# Review of a minibinder against a bacterial Ig-like domain

The binder covers a patch of strands and loops on one face of its target, a bacterial Ig-like domain-containing protein from an Elusimicrobiota bacterium. The patch mixes aromatic and aliphatic surface with polar loop residues and charges of both signs. Everything here is computed, not measured: both the structures and the binding calls come from a model's own judgement of the interface, and whether any design really binds is unknown.

Target sequence: MPKILEREQFNATQLSVDYPQQGERVISPQYTLRLSAPEGAKNVEVSIDQGDWRCCRQADGHWWYDWSGYDNGEHEIVARIETQEGGKISSEPHEFFVQL

Starting design, a 77-residue minibinder: SPSIDEIKRLLEEREYDAVRRLLEERFREAAGDEEALVELHQQVQAAMARPGPSGEDLKLLFEFHERVRERYQRLAQ

Predicted complex (target, then binder):
């Protein structure tokens, strides 16, 4: 009986913010973020503009966060997942712009 | 907006072919019009943010989100 979450298969290159795309100009007053994470990830979180970590929801093979209430200008998102040892693995900062 | 309400209603009824046809028509109508593309993008995003979207809802809506965004960026450059 394999009870496997293979920690060696998790790394930052398997964790990405897919949308908004890097450098994308966000033109809507609300935006559903899409993230990709390694198979078997239990929790994916985002920090927007160095803010609090927020849980994403899983659907259709991806992770999603409904984002609203933001100002025009530059923004950044960092994603993270938790390793088996309780450490965190974070993505590189993902930068884009809002222009409403 | 009437378009957002119609998209949401059809998604609740799982009428995915009808949603696709509606979005295809709206995309075709907006293809050369920056303001119309912005409005369409906002409608798609609003439909994605509604309570309880299924994975199928997100897959379909995100396809159009990407297509609308790409067209807008080409026109706005």
């Amino acid at each position: 009986m394999p009870k496997i979450l293979e920690r060696e298969q998790f790394n930052a290159t398997q964790l990405s913010v897919d949308y908004p795309q890097q450098g994308e100009r966000v033109i809507s007053p609300q935006y559903t973020l899409r993230l990709s994470a390694p198979e078997g990830a239990k929790n994916v979180e985002v920090s927007i503009d160095q803010g609090d970590w927020r849980c994403c929801r899983q659907a259709d093979g991806h992770w999603w966060y409904d984002w609203s209430g933001y100002d025009n200008g530059e923004h950044e998102i960092v994603a993270r997942i938790e390793t088996q040892e309780g450490g965190k693995i974070s993505s590189e900062p993902h930068e884009f712009f809002v222009q409403l | 907006s009437p378009s957002i309400d119609e998209i949401k209603r059809l998604l609740e009824e799982r009428e995915y072919d009808a949603v696709r046809r509606l979005l295809e028509e709206r995309f075709r109508e907006a293809a050369g019009d920056e303001e119309a593309l912005v409005e369409l993008h906002q409608q798609v995003q609003a439909a994605m943010a509604r309570p309880g979207p299924s994975g199928e809802d997100l897959k379909l809506l995100f396809e159009f989100h990407e297509r609308v965004r790409e067209r807008y960026q080409r026109l706005a450059q």

Two binder helices make the contacts. On helix 3, V38, H41, Q42, Q45 and M48 face the target's loop around I27, S28 and P29 and the neighbouring Y31 and T32. On helix 4, L58 and F62 lie against the target's W64, K59 sits near its D60, and H65, E66, R69 and Y72 run along Y19, Q21, E24, I27 and Y31. The starting design is the first working design. A mutant replaces it only if predicted to bind better; otherwise its changes are dropped.

## Mutant 1: Q42N/Y72Q

The outcome of Q42N/Y72Q is a predicted loss of binding to the target. In the working design, Q42 hydrogen-bonds to the backbone of the target's I27 and packs against S28 and P29, while Y72 packs against I27. The model settles on no reliable placement for the mutant, so its new contacts can't be read. A plausible reason is that Q72 offers I27 a polar surface in place of an aromatic one, though the pair doesn't separate the two changes.

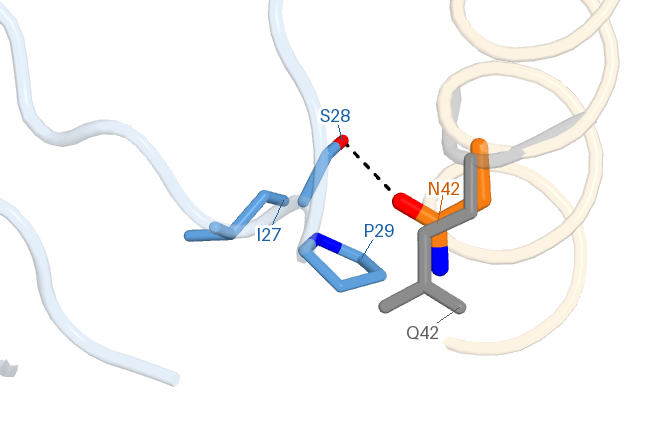
Q42N beside the target's I27, S28 and P29, with the old side chain in gray, the new one in orange and the target's residues in blue. Here and below, any dashes link polar atoms that lie close in one sampled model; some don't hold up in repeat predictions, and the text doesn't count them.

## Mutant 2: H41K/A46G

The H41K/A46G variant shows reduced predicted binding to the target. H41 packs on the target's I27 and Y31 and hydrogen-bonds to S28; A46 only grazes Q30. Again the modelled pose is too uncertain to show what K41 and G46 do. Glycine may loosen helix 3, but the contacts can't confirm that or divide the blame.

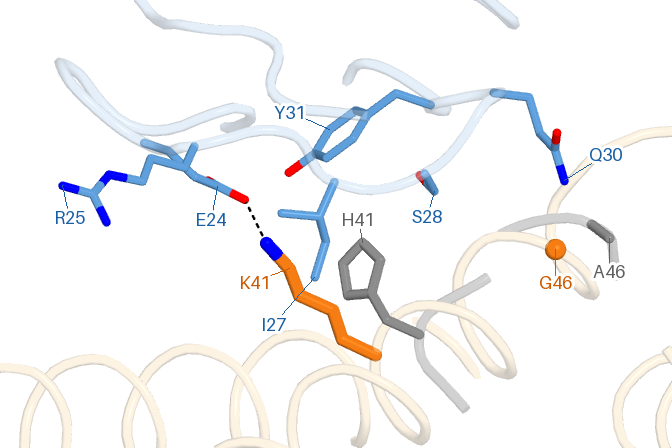
H41K and A46G near the target's E24, R25, I27, S28, Q30 and Y31.

## Mutant 3: G55A

Here is the call for G55A: predicted binding is flat. G55, on helix 4, lightly touches the target's A59 and D60. A55 packs on D60 instead. The added methyl group is probably too small to matter much, and the working design stays as it was.

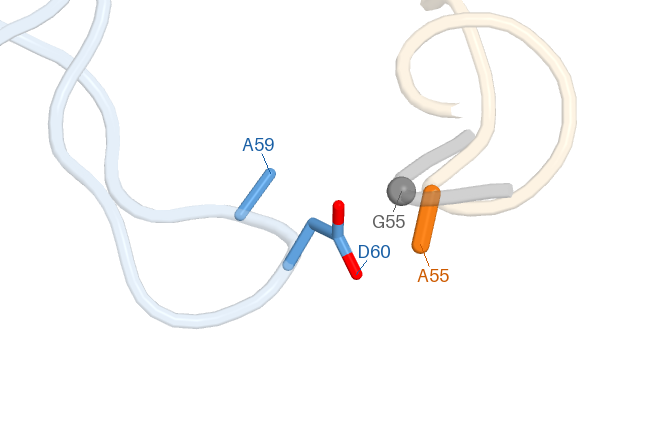
G55A next to the target's A59 and D60.

## Mutant 4: H41E

After H41E, the binder is predicted to hold on to the target far more tightly than the working design does. E41 keeps the packing on the target's I27 but gives up H41's contact with Y31 and its hydrogen bond to S28. Elsewhere, the binder's Q45 now packs on the target's Q30. On paper the site loses about as much as it gains, so these contacts don't explain so large an effect. H41E is carried forward.

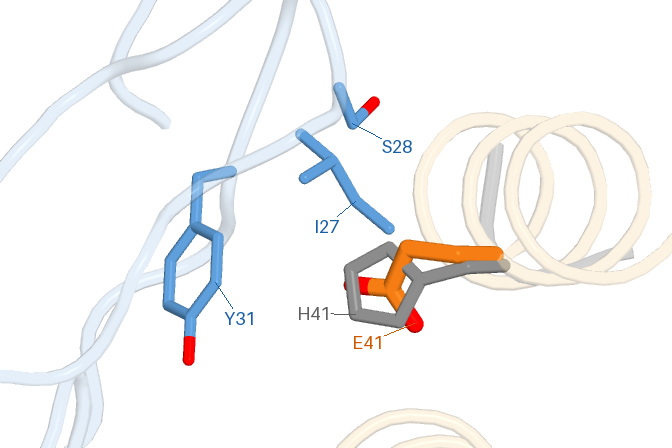
H41E facing the target's I27, S28 and Y31.

## Mutant 5: K59R

Relative to the working design, K59R makes the binder a better predicted binder of the target. K59 only brushes the target's D60, whereas R59 packs on it and forms a salt bridge. Both side chains are positive, so the likely advantage is that arginine engages the acid more fully. K59R joins H41E in the working design.

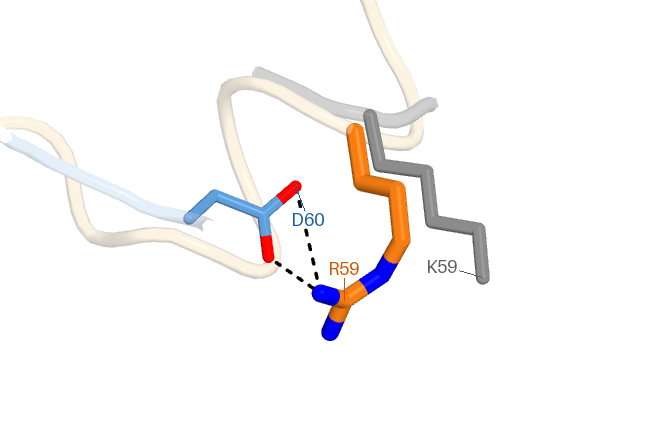
K59R at the target's D60.

## Mutant 6: I7L/Q73R

The outcome of I7L/Q73R is a large predicted loss of binding to the target. Position 7, on helix 1, has no steady target contact before or after. Q73, near the end of helix 4, has none either, and R73 only skims the target's Q21 and E24. Nearby contacts reshuffle: the binder's E41 gains a hydrogen bond to S28, and R69 gains a salt bridge with E24 and a hydrogen bond to the backbone of R25. In exchange, Q45 stops packing on S28, H65 loses its hydrogen bond to Y31, and R69 loses its own to Q21. This trade doesn't clearly account for the size of the drop.

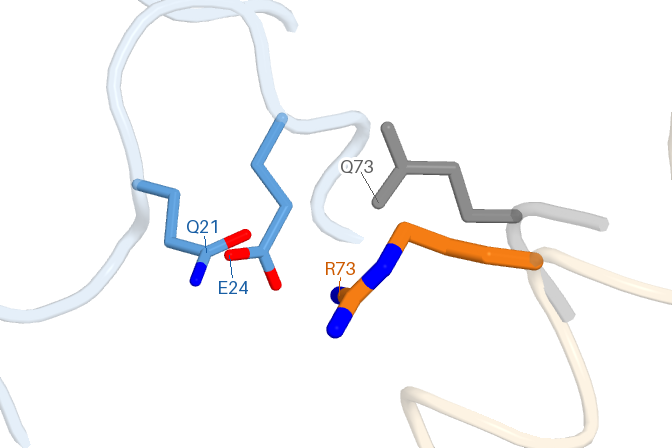
Q73R near the target's Q21 and E24.

## Mutant 7: Q73R

The Q73R variant shows strongly reduced predicted binding to the target. Tested alone, the change is enough for a large loss without I7L. R73 makes no steady contact. R69 again picks up the target's E24 and the backbone of R25 while losing Q21, Y72 gains a hydrogen bond to R25, and Q45 no longer packs on Q30. The contacts leave the loss largely unexplained, but they do show that an R69 salt bridge with E24 doesn't guarantee a better prediction.

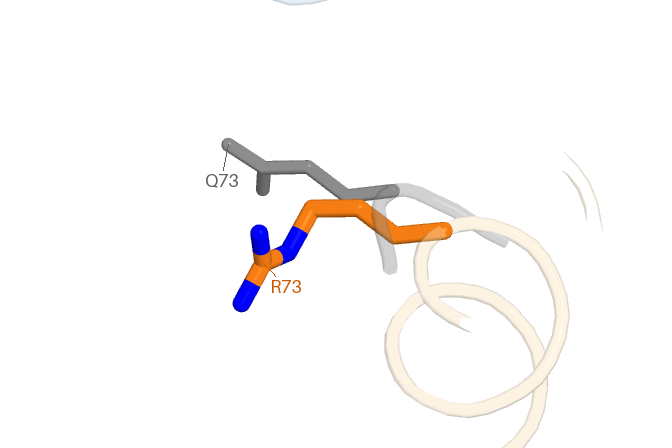
Q73R on the binder, with no target residue close enough to be drawn.

## Mutant 8: E41D

Here is the call for E41D: predicted binding is well down. E41 packs on the target's I27; D41 trades that for a hydrogen bond to S28, and the binder's R69 gains a salt bridge with E24. The charge is unchanged and the side chain is shorter, so lost reach to I27 is the likeliest reason. Negative charge alone evidently isn't what this position needs.

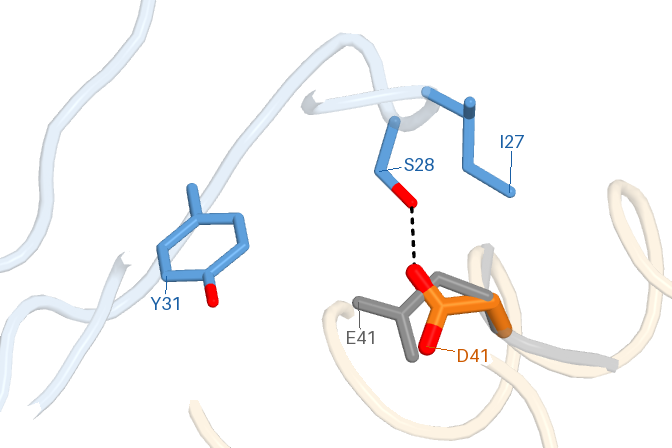
E41D near the target's I27, S28 and Y31.

## Mutant 9: G55A

After G55A, the binder is predicted to hold on to the target about as tightly as the working design does. This is the earlier change retried with E41 and R59 in place. G55 grazes the target's D60 and A55 packs on it, yet the prediction again hardly moves. With R59 already engaging D60, a small nonpolar neighbour probably adds little.

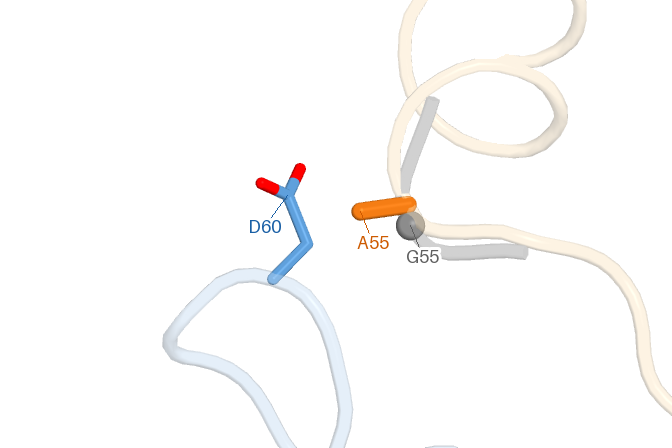
G55A at the target's D60, in the presence of E41 and R59.

## Mutant 10: L58R/F62E

Relative to the working design, L58R/F62E makes the binder a far poorer predicted binder of the target. L58 packs on the target's W64, and F62 packs on Y19, R34 and W64. The mutant has no dependable modelled pose. Putting two charged side chains where two nonpolar ones met aromatic surface is the likely problem, though the changes aren't separated.

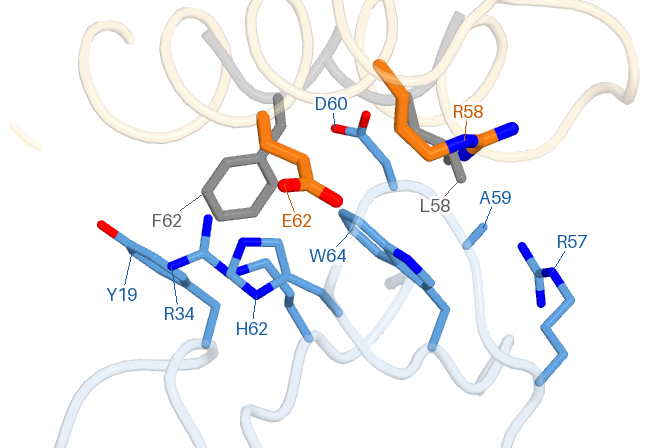
L58R and F62E laid onto the earlier design's pose, near the target's Y19, R34, R57, A59, D60, H62 and W64.

## Mutant 11: R59Y

The outcome of R59Y is a large predicted loss of binding to the target. R59 packs on the target's D60 and forms a salt bridge with it; Y59 barely reaches it. R69 gains a salt bridge with E24, which doesn't make up the difference. Tyrosine has no positive charge to offer D60, which plausibly explains the drop.

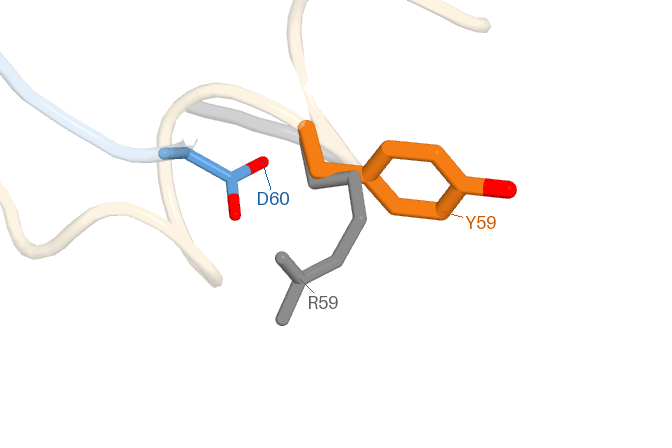
R59Y at the target's D60.

## Mutant 12: Q45N/A46R

The Q45N/A46R variant shows strongly reduced predicted binding to the target. Q45 packs on the target's S28, Q30 and Y31 and hydrogen-bonds to the backbone of T32. N45 keeps only Q30. R46 also packs on Q30, where A46 merely touched it, and the binder's Q42 loses its hydrogen bond to the backbone of I27. Asparagine is the same amide on a shorter chain, so lost reach may contribute, but A46R could share the blame.

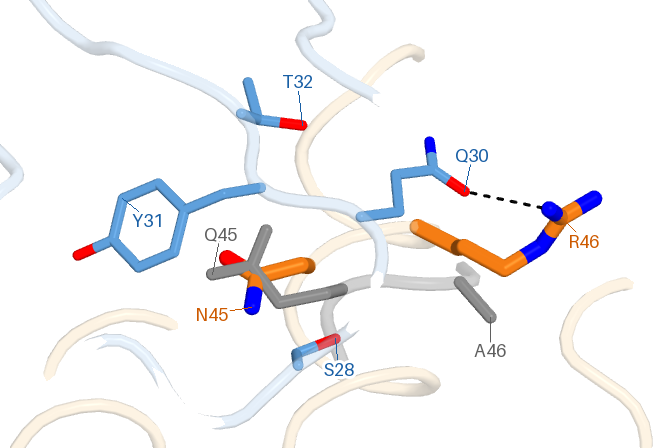
Q45N and A46R near the target's S28, Q30, Y31 and T32.

## Mutant 13: E41Y/A49D

Here is the call for E41Y/A49D: predicted binding is sharply down. Y41 looks busier than E41, packing on the target's I27 and S28 and hydrogen-bonding to E24. A49 lightly touches Q30, T32 and D66, while D49 keeps only Q30. Elsewhere, H65 and E66 gain hydrogen bonds to E24 and Q21, but Q45 loses Q30, R59 loses its packing on D60, and F62 loses R34. An acid at 49 may be repelled by the target's D66, though E41Y could be equally responsible.

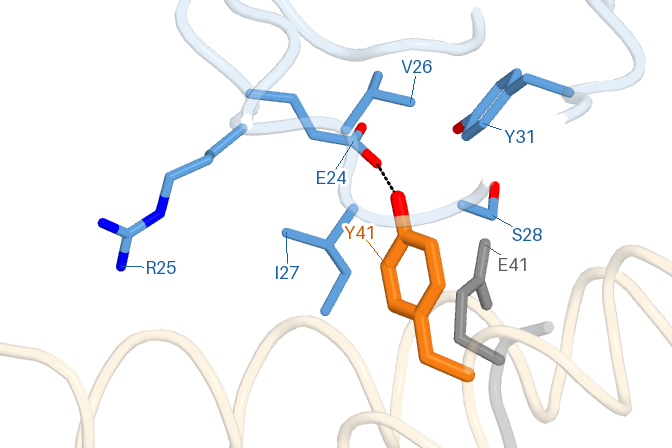
E41Y near the target's E24, R25, V26, I27, S28 and Y31.

## Mutant 14: Y72S

After Y72S, the binder is predicted to hold on to the target far more loosely than the working design does. Y72 packs on the target's I27, and S72 scarcely meets it. Q45 also loses Q30, H65 loses its hydrogen bond to Y31, and E41 ends up close to the like-charged E24. The simplest reading is that a small polar side chain can't replace the tyrosine's nonpolar surface.

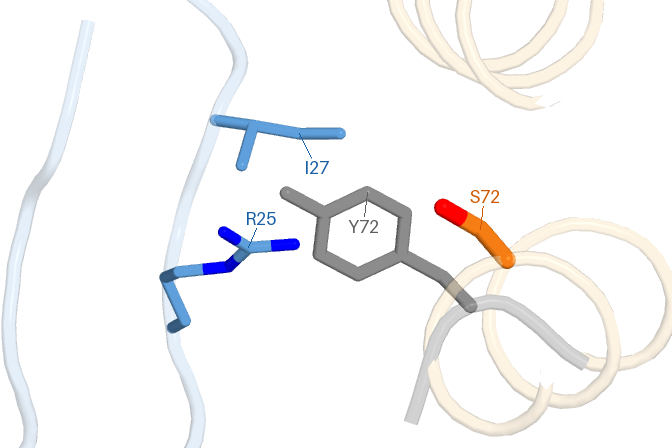
Y72S near the target's R25 and I27.

## Mutant 15: R59L

Relative to the working design, R59L makes the binder a poorer predicted binder of the target. L59 leaves the target's D60 and packs on W64 instead. The binder's R50 moves against R57, a like charge, and its backbone hydrogen-bonds to D66. Leucine finds a nonpolar partner, but that probably doesn't repay the lost salt bridge.

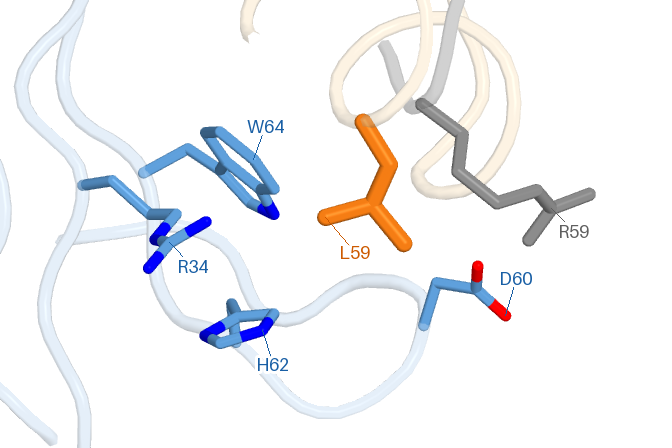
R59L near the target's R34, D60, H62 and W64.

## Mutant 16: L58A/H65W

The outcome of L58A/H65W is a large predicted loss of binding to the target. L58 packs on the target's W64; H65 packs on Y31 and hydrogen-bonds to it. The model gives no trustworthy pose for A58 or W65. Alanine has less nonpolar surface to offer W64, a likely but unisolated part of the loss.

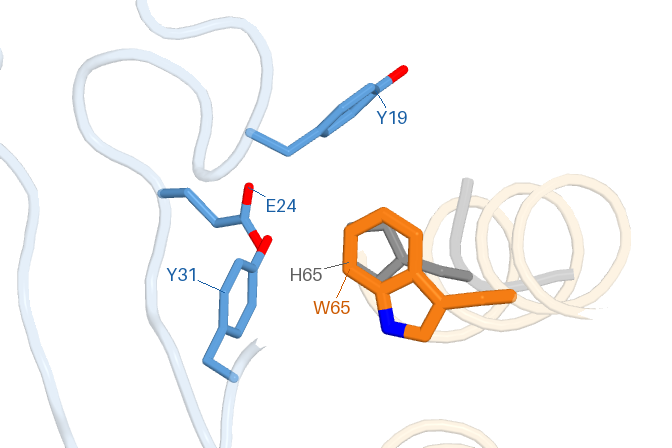
H65W near the target's Y19, E24 and Y31.

## Mutant 17: F62K/R69H

The F62K/R69H variant shows strongly reduced predicted binding to the target. K62 still packs on the target's Y19 and W64 but loses R34. H69 packs on and hydrogen-bonds to E24, while R69's hydrogen bond to Q21 goes. Q45 loses Q30, H65 loses its hydrogen bond to Y31, and E41 sits close to the like-charged E24. Setting a positive lysine near R34 is a plausible cost, but R69H may matter too.

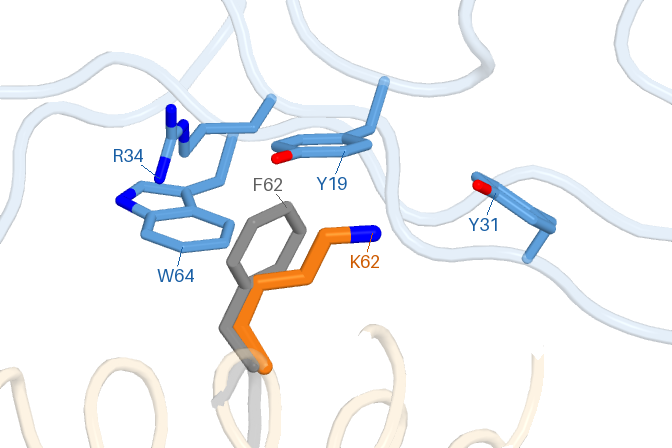
F62K near the target's Y19, Y31, R34 and W64.

## Mutant 18: P53A/E66R

Here is the call for P53A/E66R: predicted binding is up. P53, in the loop before helix 4, only grazes the target's R57, and A53 has no steady contact. E66 packs on and hydrogen-bonds to Y19. R66 keeps the packing, adds hydrogen bonds to Q21 and Y31, and forms a salt bridge with E24. R69 also gains a salt bridge with E24 while losing its earlier contacts with Q21 and E24; M48 now packs on W64, and A49 on D66. Replacing an acid with a base beside E24 is a sensible explanation, although P53A was never tested alone. Both changes are carried forward.

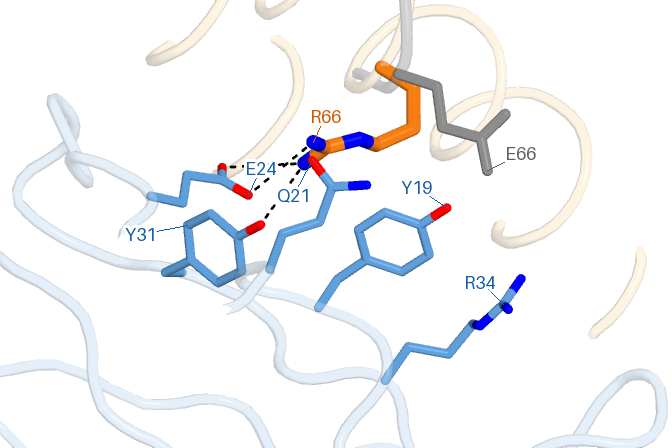
E66R near the target's Y19, Q21, E24, Y31 and R34.

## The final design

The best design overall carries H41E, K59R, P53A and E66R, and is predicted to bind far better than the start.

Final sequence: SPSIDEIKRLLEEREYDAVRRLLEERFREAAGDEEALVELEQQVQAAMARPGASGEDLRLLFEFHRRVRERYQRLAQ

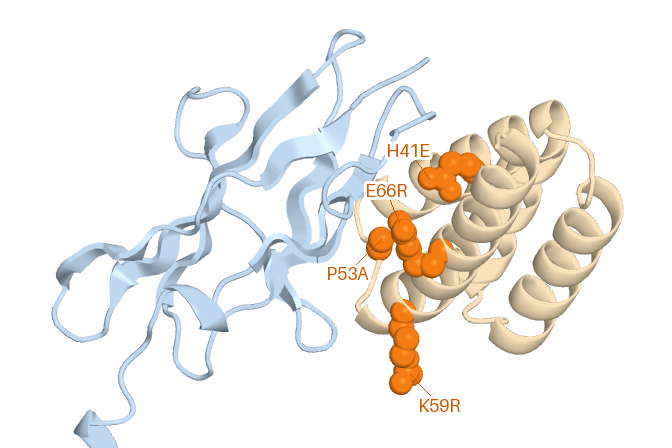
The whole final complex, with the target in pale blue, the binder in pale orange and the side chains that differ from the start as orange spheres.

## What this target wants from a binder

The predictions favor nonpolar side chains opposite the target's W64 and Y19, supplied here by L58 and F62. Every change at those two positions lowers the prediction, though always alongside another change. They also favor an aromatic at 72 against I27: Y72S fails alone, and Y72Q fails in a pair.

Charge should be matched to the target's acids. At 59, arginine beats lysine, leucine and tyrosine, consistent with its salt bridge to D60. At 66, arginine suits the surroundings of E24, with the caveat that it arrived together with P53A. An R69 contact with E24 also appears in several poorer mutants, so one salt bridge is no promise of success.

On helix 3, the predictions favor glutamate at 41 over histidine and aspartate, and lysine and tyrosine also fail there in pairs. The reason is only partly visible. Glutamines at 42 and 45 appear worth keeping for their reach to the I27–T32 stretch, but their shorter replacements were tested only in pairs.

Position 55 tolerates glycine or alanine. Best avoided are arginine at 73, which lowers the prediction by itself for no clear reason, charged residues facing W64, and, more tentatively, an acid at 49 near D66.